# Fitting a minibinder to a halobacterial HxlR regulator

The surface this binder covers is mostly one face of the last helix of the target, an HxlR family transcriptional regulator from Halobacteria. Acidic side chains alternate there with small hydrophobic patches, and a loop and a strand edge lie beside one end. The 70-residue minibinder lays its second and third helices across this surface. All structures and binding outcomes here are computed predictions, and none is measured experimentally.

Target: MAHEHPEYDPADRVAEDAELAEFFDLLGRPHTTAILRRFACDSGPWRYSELQETLDISPTTLSNRLAALTEAGIIERESYDEIPPRVEYSTTAKGEALRPPFEELLVWIDSYD

Starting binder: LSAEYRSLPREERRRVLVRRMIASSEAQLANYRRRAARGSRRAARLYRYFSPQYAARIRMLRRRYLPDEQ

The predicted pose of the binder on its target:
């Protein structure tokens, strides 16, 4: 078995599974897909209050989701020194590249609904 | 997410979904173009990079899922 797959490392398979699990864990959190759909329609910049008004999400949940998406590089956060401070969120190139796989997933889901 | 959508036959639901996907892509390109015109270098890079990819994808979506509409 091992000799039939000399270039295939079981440790790589474990690492790939862990990466997929972490990605789906990020996306599977409540409200994450709604936030991403908002950015898919309009990349921003969005102020925090504009996102809150558009989405029926508690402030704590919205803040946590935006932080996680920013850390993953899917959206970017910019803070401007104003009084009061202005914070805006926008889609990154990494986030925009998620559009085709998400659309194919939606077609797949609808096909077997 | 309207009740009208959920009441449609499956084939019609897919067409509505795909039309919304196309509209979303076109809206995003317009937003990037608008932001680039206002001085955003990031939006200008994203527009240059994704505009041809969006055009190709929109053509594929129309051909595959909306053949009667060209």
């Amino acid at each position: 078995m091992a000799h039939e797959h000399p270039e295939y490392d079981p440790a790589d398979r474990v690492a790939e599974d862990a990466e997929l699990a972490e990605f789906f864990d990020l996306l599977g959190r409540p409200h994450t897909t709604a936030i991403l759909r908002r950015f898919a329609c309009d990349s921003g910049p969005w102020r925090y209050s504009e996102l809150q008004e558009t989405l029926d999400i508690s402030p704590t949940t919205l803040s946590n989701r935006l932080a996680a998406l920013t850390e993953a590089g899917i959206i970017e956060r910019e803070s401007y020194d104003e009084i009061p401070p202005r914070v805006e969120y926008s889609t990154t190139a990494k986030g925009e590249a998620l559009r085709p796989p998400f659309e194919e997933l939606l077609v797949w889901i609808d096909s077997y609904d | 997410l309207s009740a009208e959508y959920r009441s449609l036959p499956r084939e019609e639901r897919r067409r509505v979904l795909v039309r919304r996907m196309i509209a979303s892509s076109e809206a995003q390109l317009a937003n990037y173009r608008r932001r680039a015109a206002r001085g955003s270098r990031r939006a200008a890079r994203l527009y240059r990079y994704f505009s041809p990819q969006y055009a190709a994808r929109i053509r594929m979506l129309r051909r595959r899922y909306l053949p009667d509409e060209q």

Substitutions are always in the binder, and the residues they contact belong to the target. Each trial is compared with the reference, the best design up to that point.

## Trial 1

We begin with R to Y at position 13, in helix 2, where the arginine forms salt bridges with D110 and D113. The variant is predicted to lose affinity, and no reliable pose emerges. Tyrosine has no charge to offer these aspartates, which probably explains the loss.

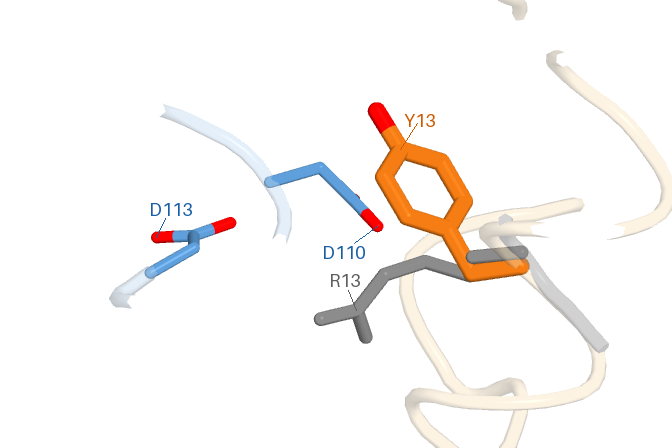
R to Y at position 13, laid onto the earlier pose near D110 and D113, with the old side chain gray, the new one orange and target residues blue. In every panel, a dashed line is a polar contact in that particular model; a bond that most other predictions lack is treated as absent in the text.

## Trial 2

R to K at position 42, in helix 3, changes the salt-bridge partner of E76. The target is predicted to be bound better, and this becomes the reference. Lysine keeps the bridge, packs against E76 and adds a hydrogen bond to S90. Its compact charged tip seems to suit the strand edge.

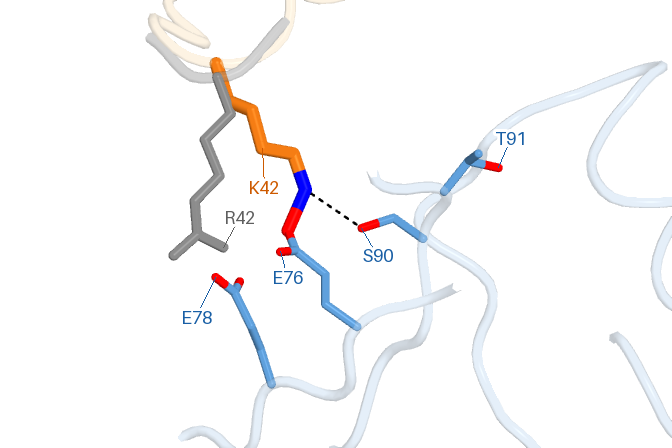
R to K at position 42, with E76, E78, S90 and T91.

## Trial 3

L to F at position 61 enlarges a helix 3 residue that only grazes E103. Predicted affinity stands level with the reference, so leucine stays. The ring does pack against E103, apparently to little benefit.

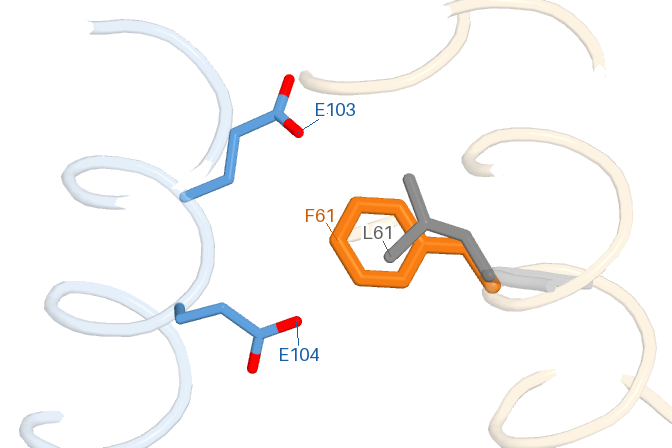
L to F at position 61, with E103 and E104.

## Trial 4

R to W at position 57, in helix 3, replaces a side chain that rests on P100 and pairs with E103. The variant is predicted to lose a great deal of affinity and cannot be placed confidently. In this setting, the indole may offer nothing to make up for the salt bridge.

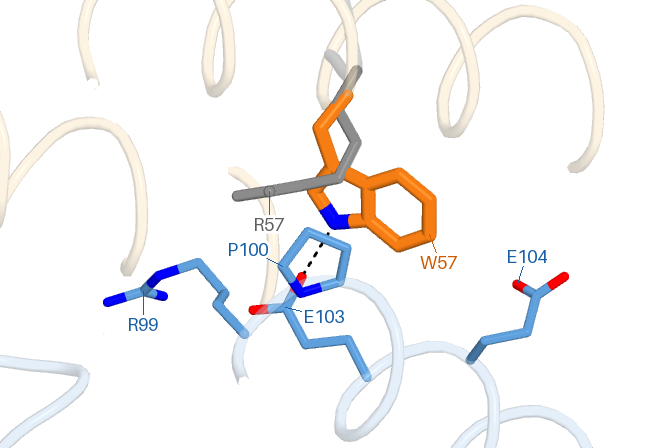
R to W at position 57, with R99, P100, E103 and E104.

## Trial 5

M to I at position 21 alters a helix 2 residue lying across E103, L106 and V107. Binding is predicted to be worse than with the reference. The shorter, branched isoleucine reaches only E103, and losing the two hydrophobic contacts is the likely cost here.

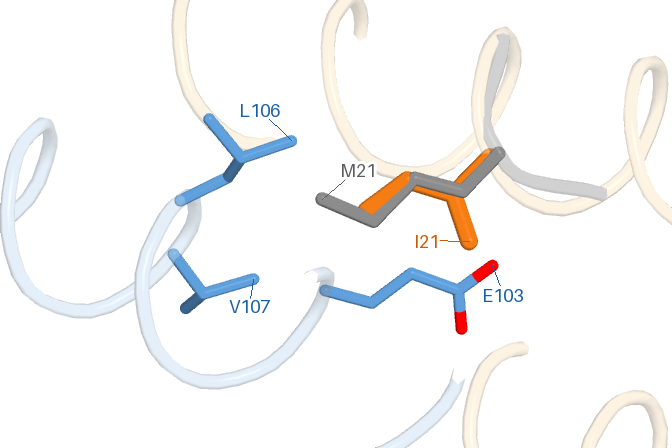
M to I at position 21, with E103, L106 and V107.

## Trial 6

Next is A to N at position 27, in helix 2, where alanine just brushes C41. Computed affinity stays about level, and the reference is unchanged. Asparagine hydrogen-bonds to the C41 backbone, perhaps gaining no more than it gives up in bonds to water.

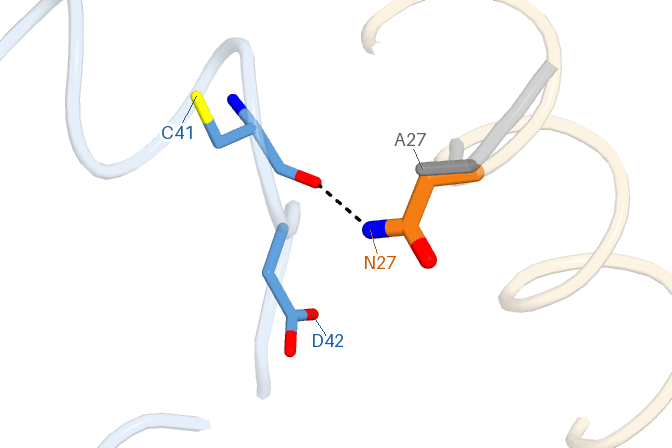
A to N at position 27, with C41 and D42.

## Trial 7

R to Q at position 14 swaps the helix 2 residue that hydrogen-bonds to S111. The variant is expected to keep roughly the same affinity and is not adopted. Glutamine preserves the bond, suggesting that a neutral polar group is enough.

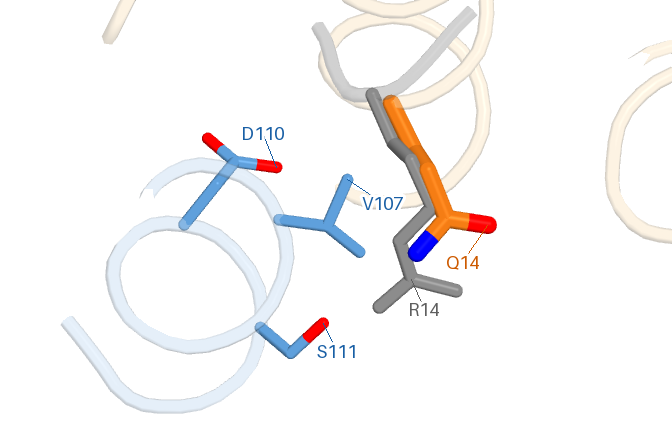
R to Q at position 14, with V107, D110 and S111.

## Trial 8

R to V at position 6, in helix 1, comes with L to F at position 61. R6 has no consistent contact, and L61 grazes E103. The target is predicted to be bound worse. V6 makes no steady contact either, and F61 again packs on E103. Since F61 alone is neutral, suspicion falls on V6 or the combination, though the contacts offer no explanation.

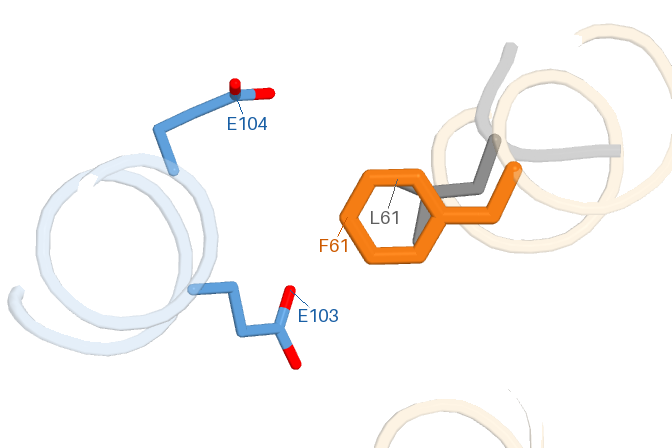
L to F at position 61, with E103 and E104.

## Trial 9

R to W at position 10 is paired with A to R at position 27, both in helix 2. R10 hydrogen-bonds to the backbone of D110 and D113, while A27 brushes C41. Predicted affinity falls far below the reference, with no dependable pose. Losing a positive donor at the target's acidic end could be responsible, as could crowding near C41.

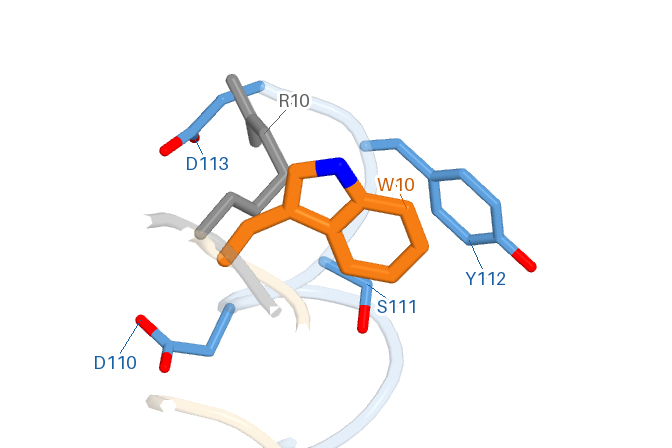
R to W at position 10, with D110, S111, Y112 and D113.

## Trial 10

L to M at position 46, in helix 3, changes a residue that packs only on A93. The variant is predicted to gain affinity and becomes the reference, carrying K42 and M46. Methionine covers T92, A93 and E96, although the binder's R35 stops packing on G44. A longer, flexible chain probably follows this surface more closely.

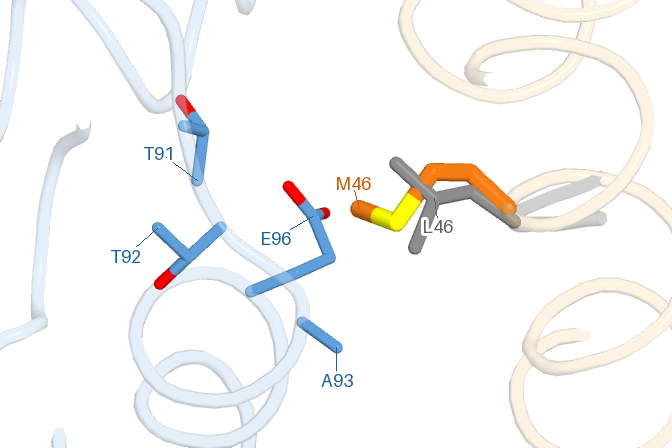
L to M at position 46, with T91, T92, A93 and E96.

## Trial 11

R to L at position 10 accompanies F to Y at position 50. R10 bonds to the backbone of D110, S111 and D113, and F50, in helix 3, sits on A93, E96 and A97. Predicted binding is much worse, and the pose is uncertain. Leucine cannot make those bonds, and tyrosine may push a hydroxyl into a largely nonpolar contact. Either could do the damage.

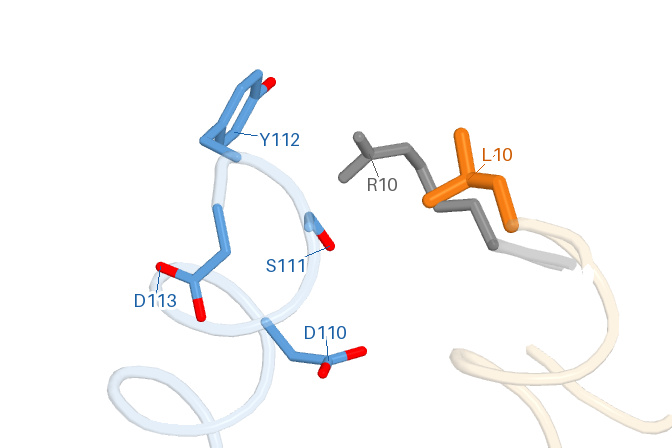
R to L at position 10, laid onto the earlier pose near D110, S111, Y112 and D113.

## Trial 12

L to F at position 61 returns, now alongside M46, with leucine still barely reaching E103. Modelled affinity stands level with the reference, which is retained. F61 packs on E103, the binder's N31 gains a bond to the C41 backbone, and its R6 loses a salt bridge that it makes with D113 in this reference. The changes may simply cancel.

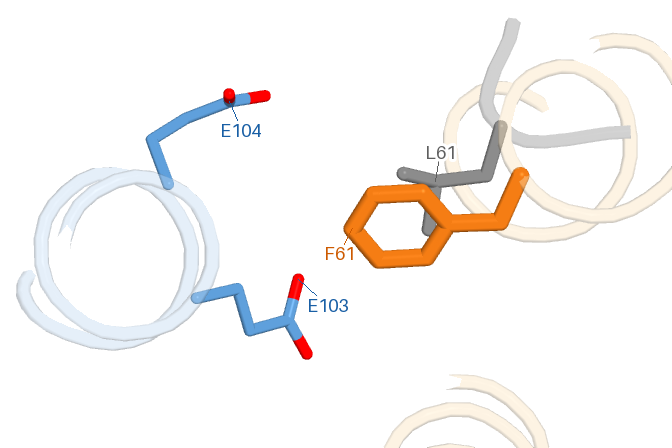
L to F at position 61, with E103 and E104.

## Trial 13

M to I at position 21 is combined with R to W at position 57. M21 covers E103, L106 and V107, while R57 rests on P100 and pairs with E103 and E104. The variant is predicted to gain affinity, and both substitutions enter the reference.

I21 again touches only E103, but W57 spreads over R99, P100, E103 and E104 and hydrogen-bonds to E104. Within the binder, Y54 gains contacts with P100 and the E96 backbone, and R64 pairs with E104, while R6 and R10 each lose a contact. Each substitution was unfavorable alone, before M46 arrived. The smaller isoleucine may make room for the indole, but M46 could also contribute.

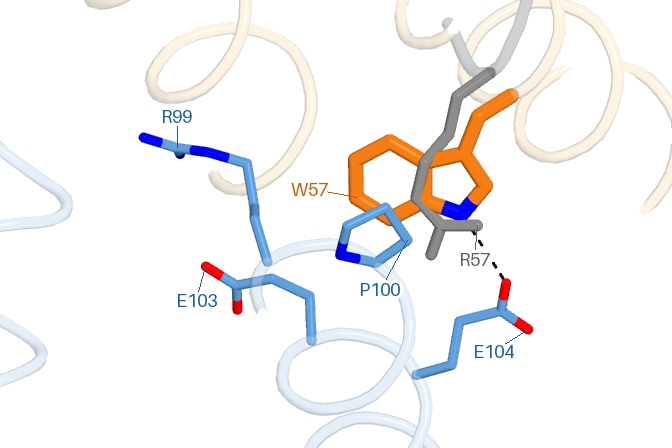
R to W at position 57, with R99, P100, E103 and E104.

## Trial 14

Q to Y at position 28, in helix 2, comes with R to T at position 64, in helix 3. Q28 bonds to E96 and the backbone of F39, A40 and S43, and R64 pairs with E104. The target is predicted to be bound worse. Y28 packs broadly and keeps the E96 bond but loses the backbone bonds, while T64 makes no lasting contact. The extra packing probably fails to repay the polar losses, though we cannot apportion the blame.

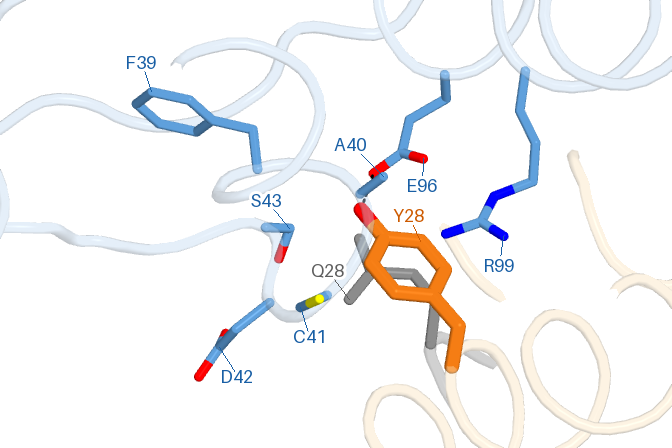
Q to Y at position 28, with F39, A40, C41, D42, S43, E96 and R99.

## Trial 15

W to R at position 57 removes the indole from R99, P100, E103 and E104 while keeping I21. Predicted affinity stands far below the reference. Arginine restores salt bridges to both glutamates but packs only on P100, and the binder's R14, Y54 and R64 each lose a contact. This isolates the value of W57: with I21 and M46 present, broad packing seems to outweigh charge pairing.

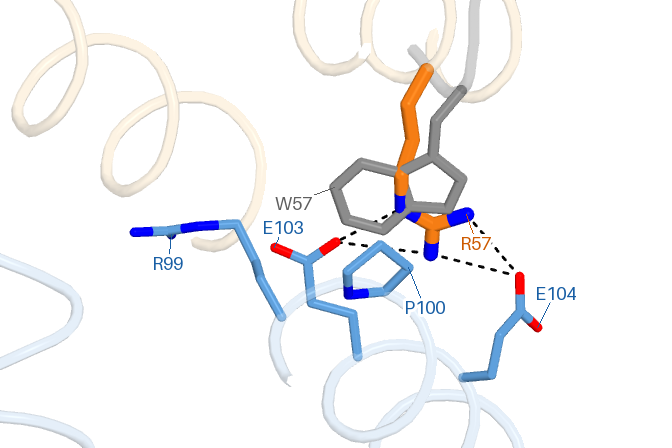
W to R at position 57, with R99, P100, E103 and E104.

## Trial 16

N to R at position 31, in helix 2, is joined by M to L at position 46. N31 hydrogen-bonds to D42, and M46 packs on A93 and E96. The variant is predicted to lose much of its affinity. R31 forms a salt bridge with D42, but L46 touches only A93, the binder's Q28 loses contacts with D42 and E96, and its R13 lets go of D110. Trial 10 makes leucine a suspect, though arginine may also disturb the Q28 network.

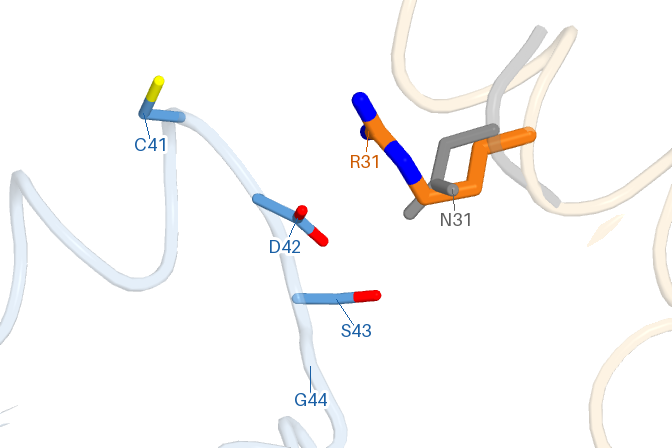
N to R at position 31, with C41, D42, S43 and G44.

## Trial 17

Y to P at position 54, in helix 3, replaces a residue that bonds to E96 and R99 and packs on both and on P100. Binding is predicted to be far worse, with no trustworthy pose. Proline lacks both the aromatic ring and the hydroxyl, and probably distorts the helix too.

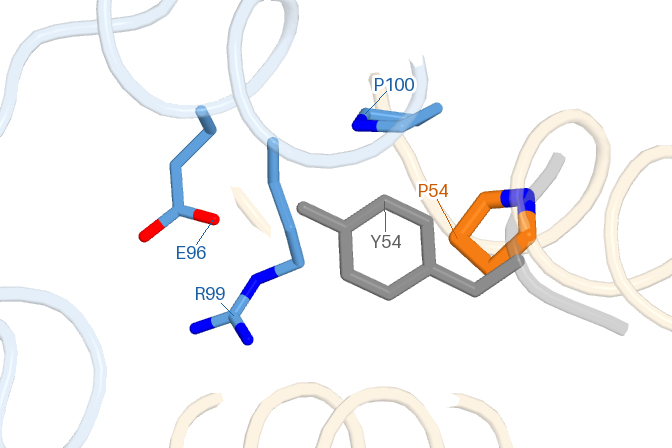
Y to P at position 54, with E96, R99 and P100.

## Trial 18

L to V at position 17 shortens a helix 2 residue lying on L106, V107 and D110. Computed affinity drops below the reference. Valine touches only D110, and the salt bridges of the binder's R13 and R64 disappear. It is probably too short to cover the hydrophobic patch.

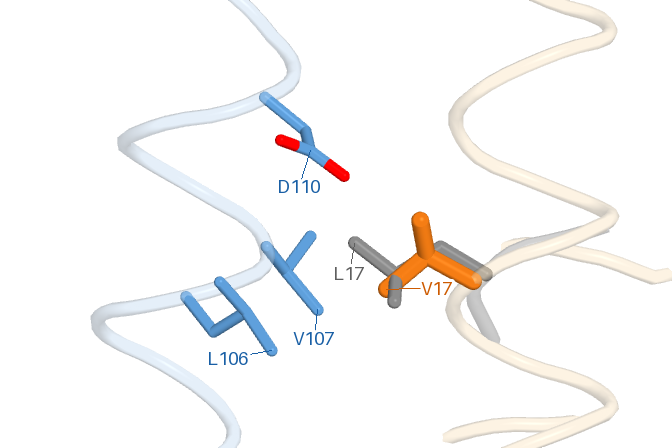
L to V at position 17, with L106, V107 and D110.

## What the target wants

The best design is that of trial 13, carrying I21, K42, M46 and W57. It is predicted to bind far better than the starting design, with a confidently modelled interface.

Final binder: LSAEYRSLPREERRRVLVRRIIASSEAQLANYRRRAARGSRKAARMYRYFSPQYAAWIRMLRRRYLPDEQ

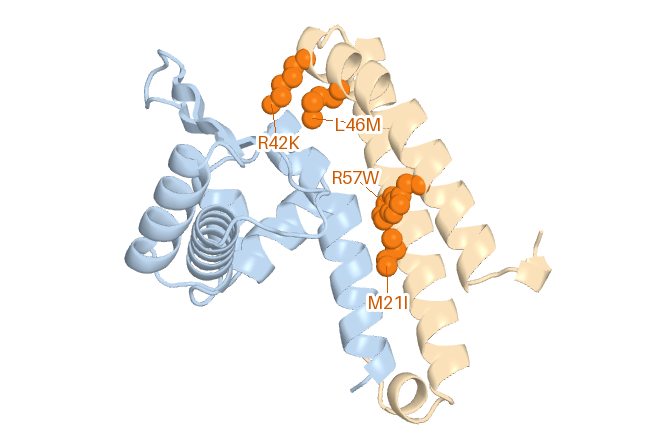
The final complex, with the target pale blue, the binder pale orange and side chains that differ from the start as orange spheres.

The predictions favor broad packing along the target's last helix. That means flexible M46 over A93, aromatic Y54 and W57 around R99 and P100, and a leucine at 17 to reach L106 and V107. F50 also lies on this face, though it was never changed alone. I21 and W57 are favored as a pair, in a design that has M46.

Around that core, the predictions favor lysine at 42 for E76 and S90, and arginine at 13 for D110. The binder's R10, Q28, N31 and R64 make polar contacts that seem worth keeping, although the evidence comes only from double substitutions. Positions 14, 27 and 61 tolerate glutamine, asparagine and phenylalanine, respectively, without predicted gain.

The changes to avoid are shortening position 17, putting proline at 54 and removing the charge at 13. Acidic as this surface is, an added salt bridge does not ensure better predicted binding, especially when it costs close packing.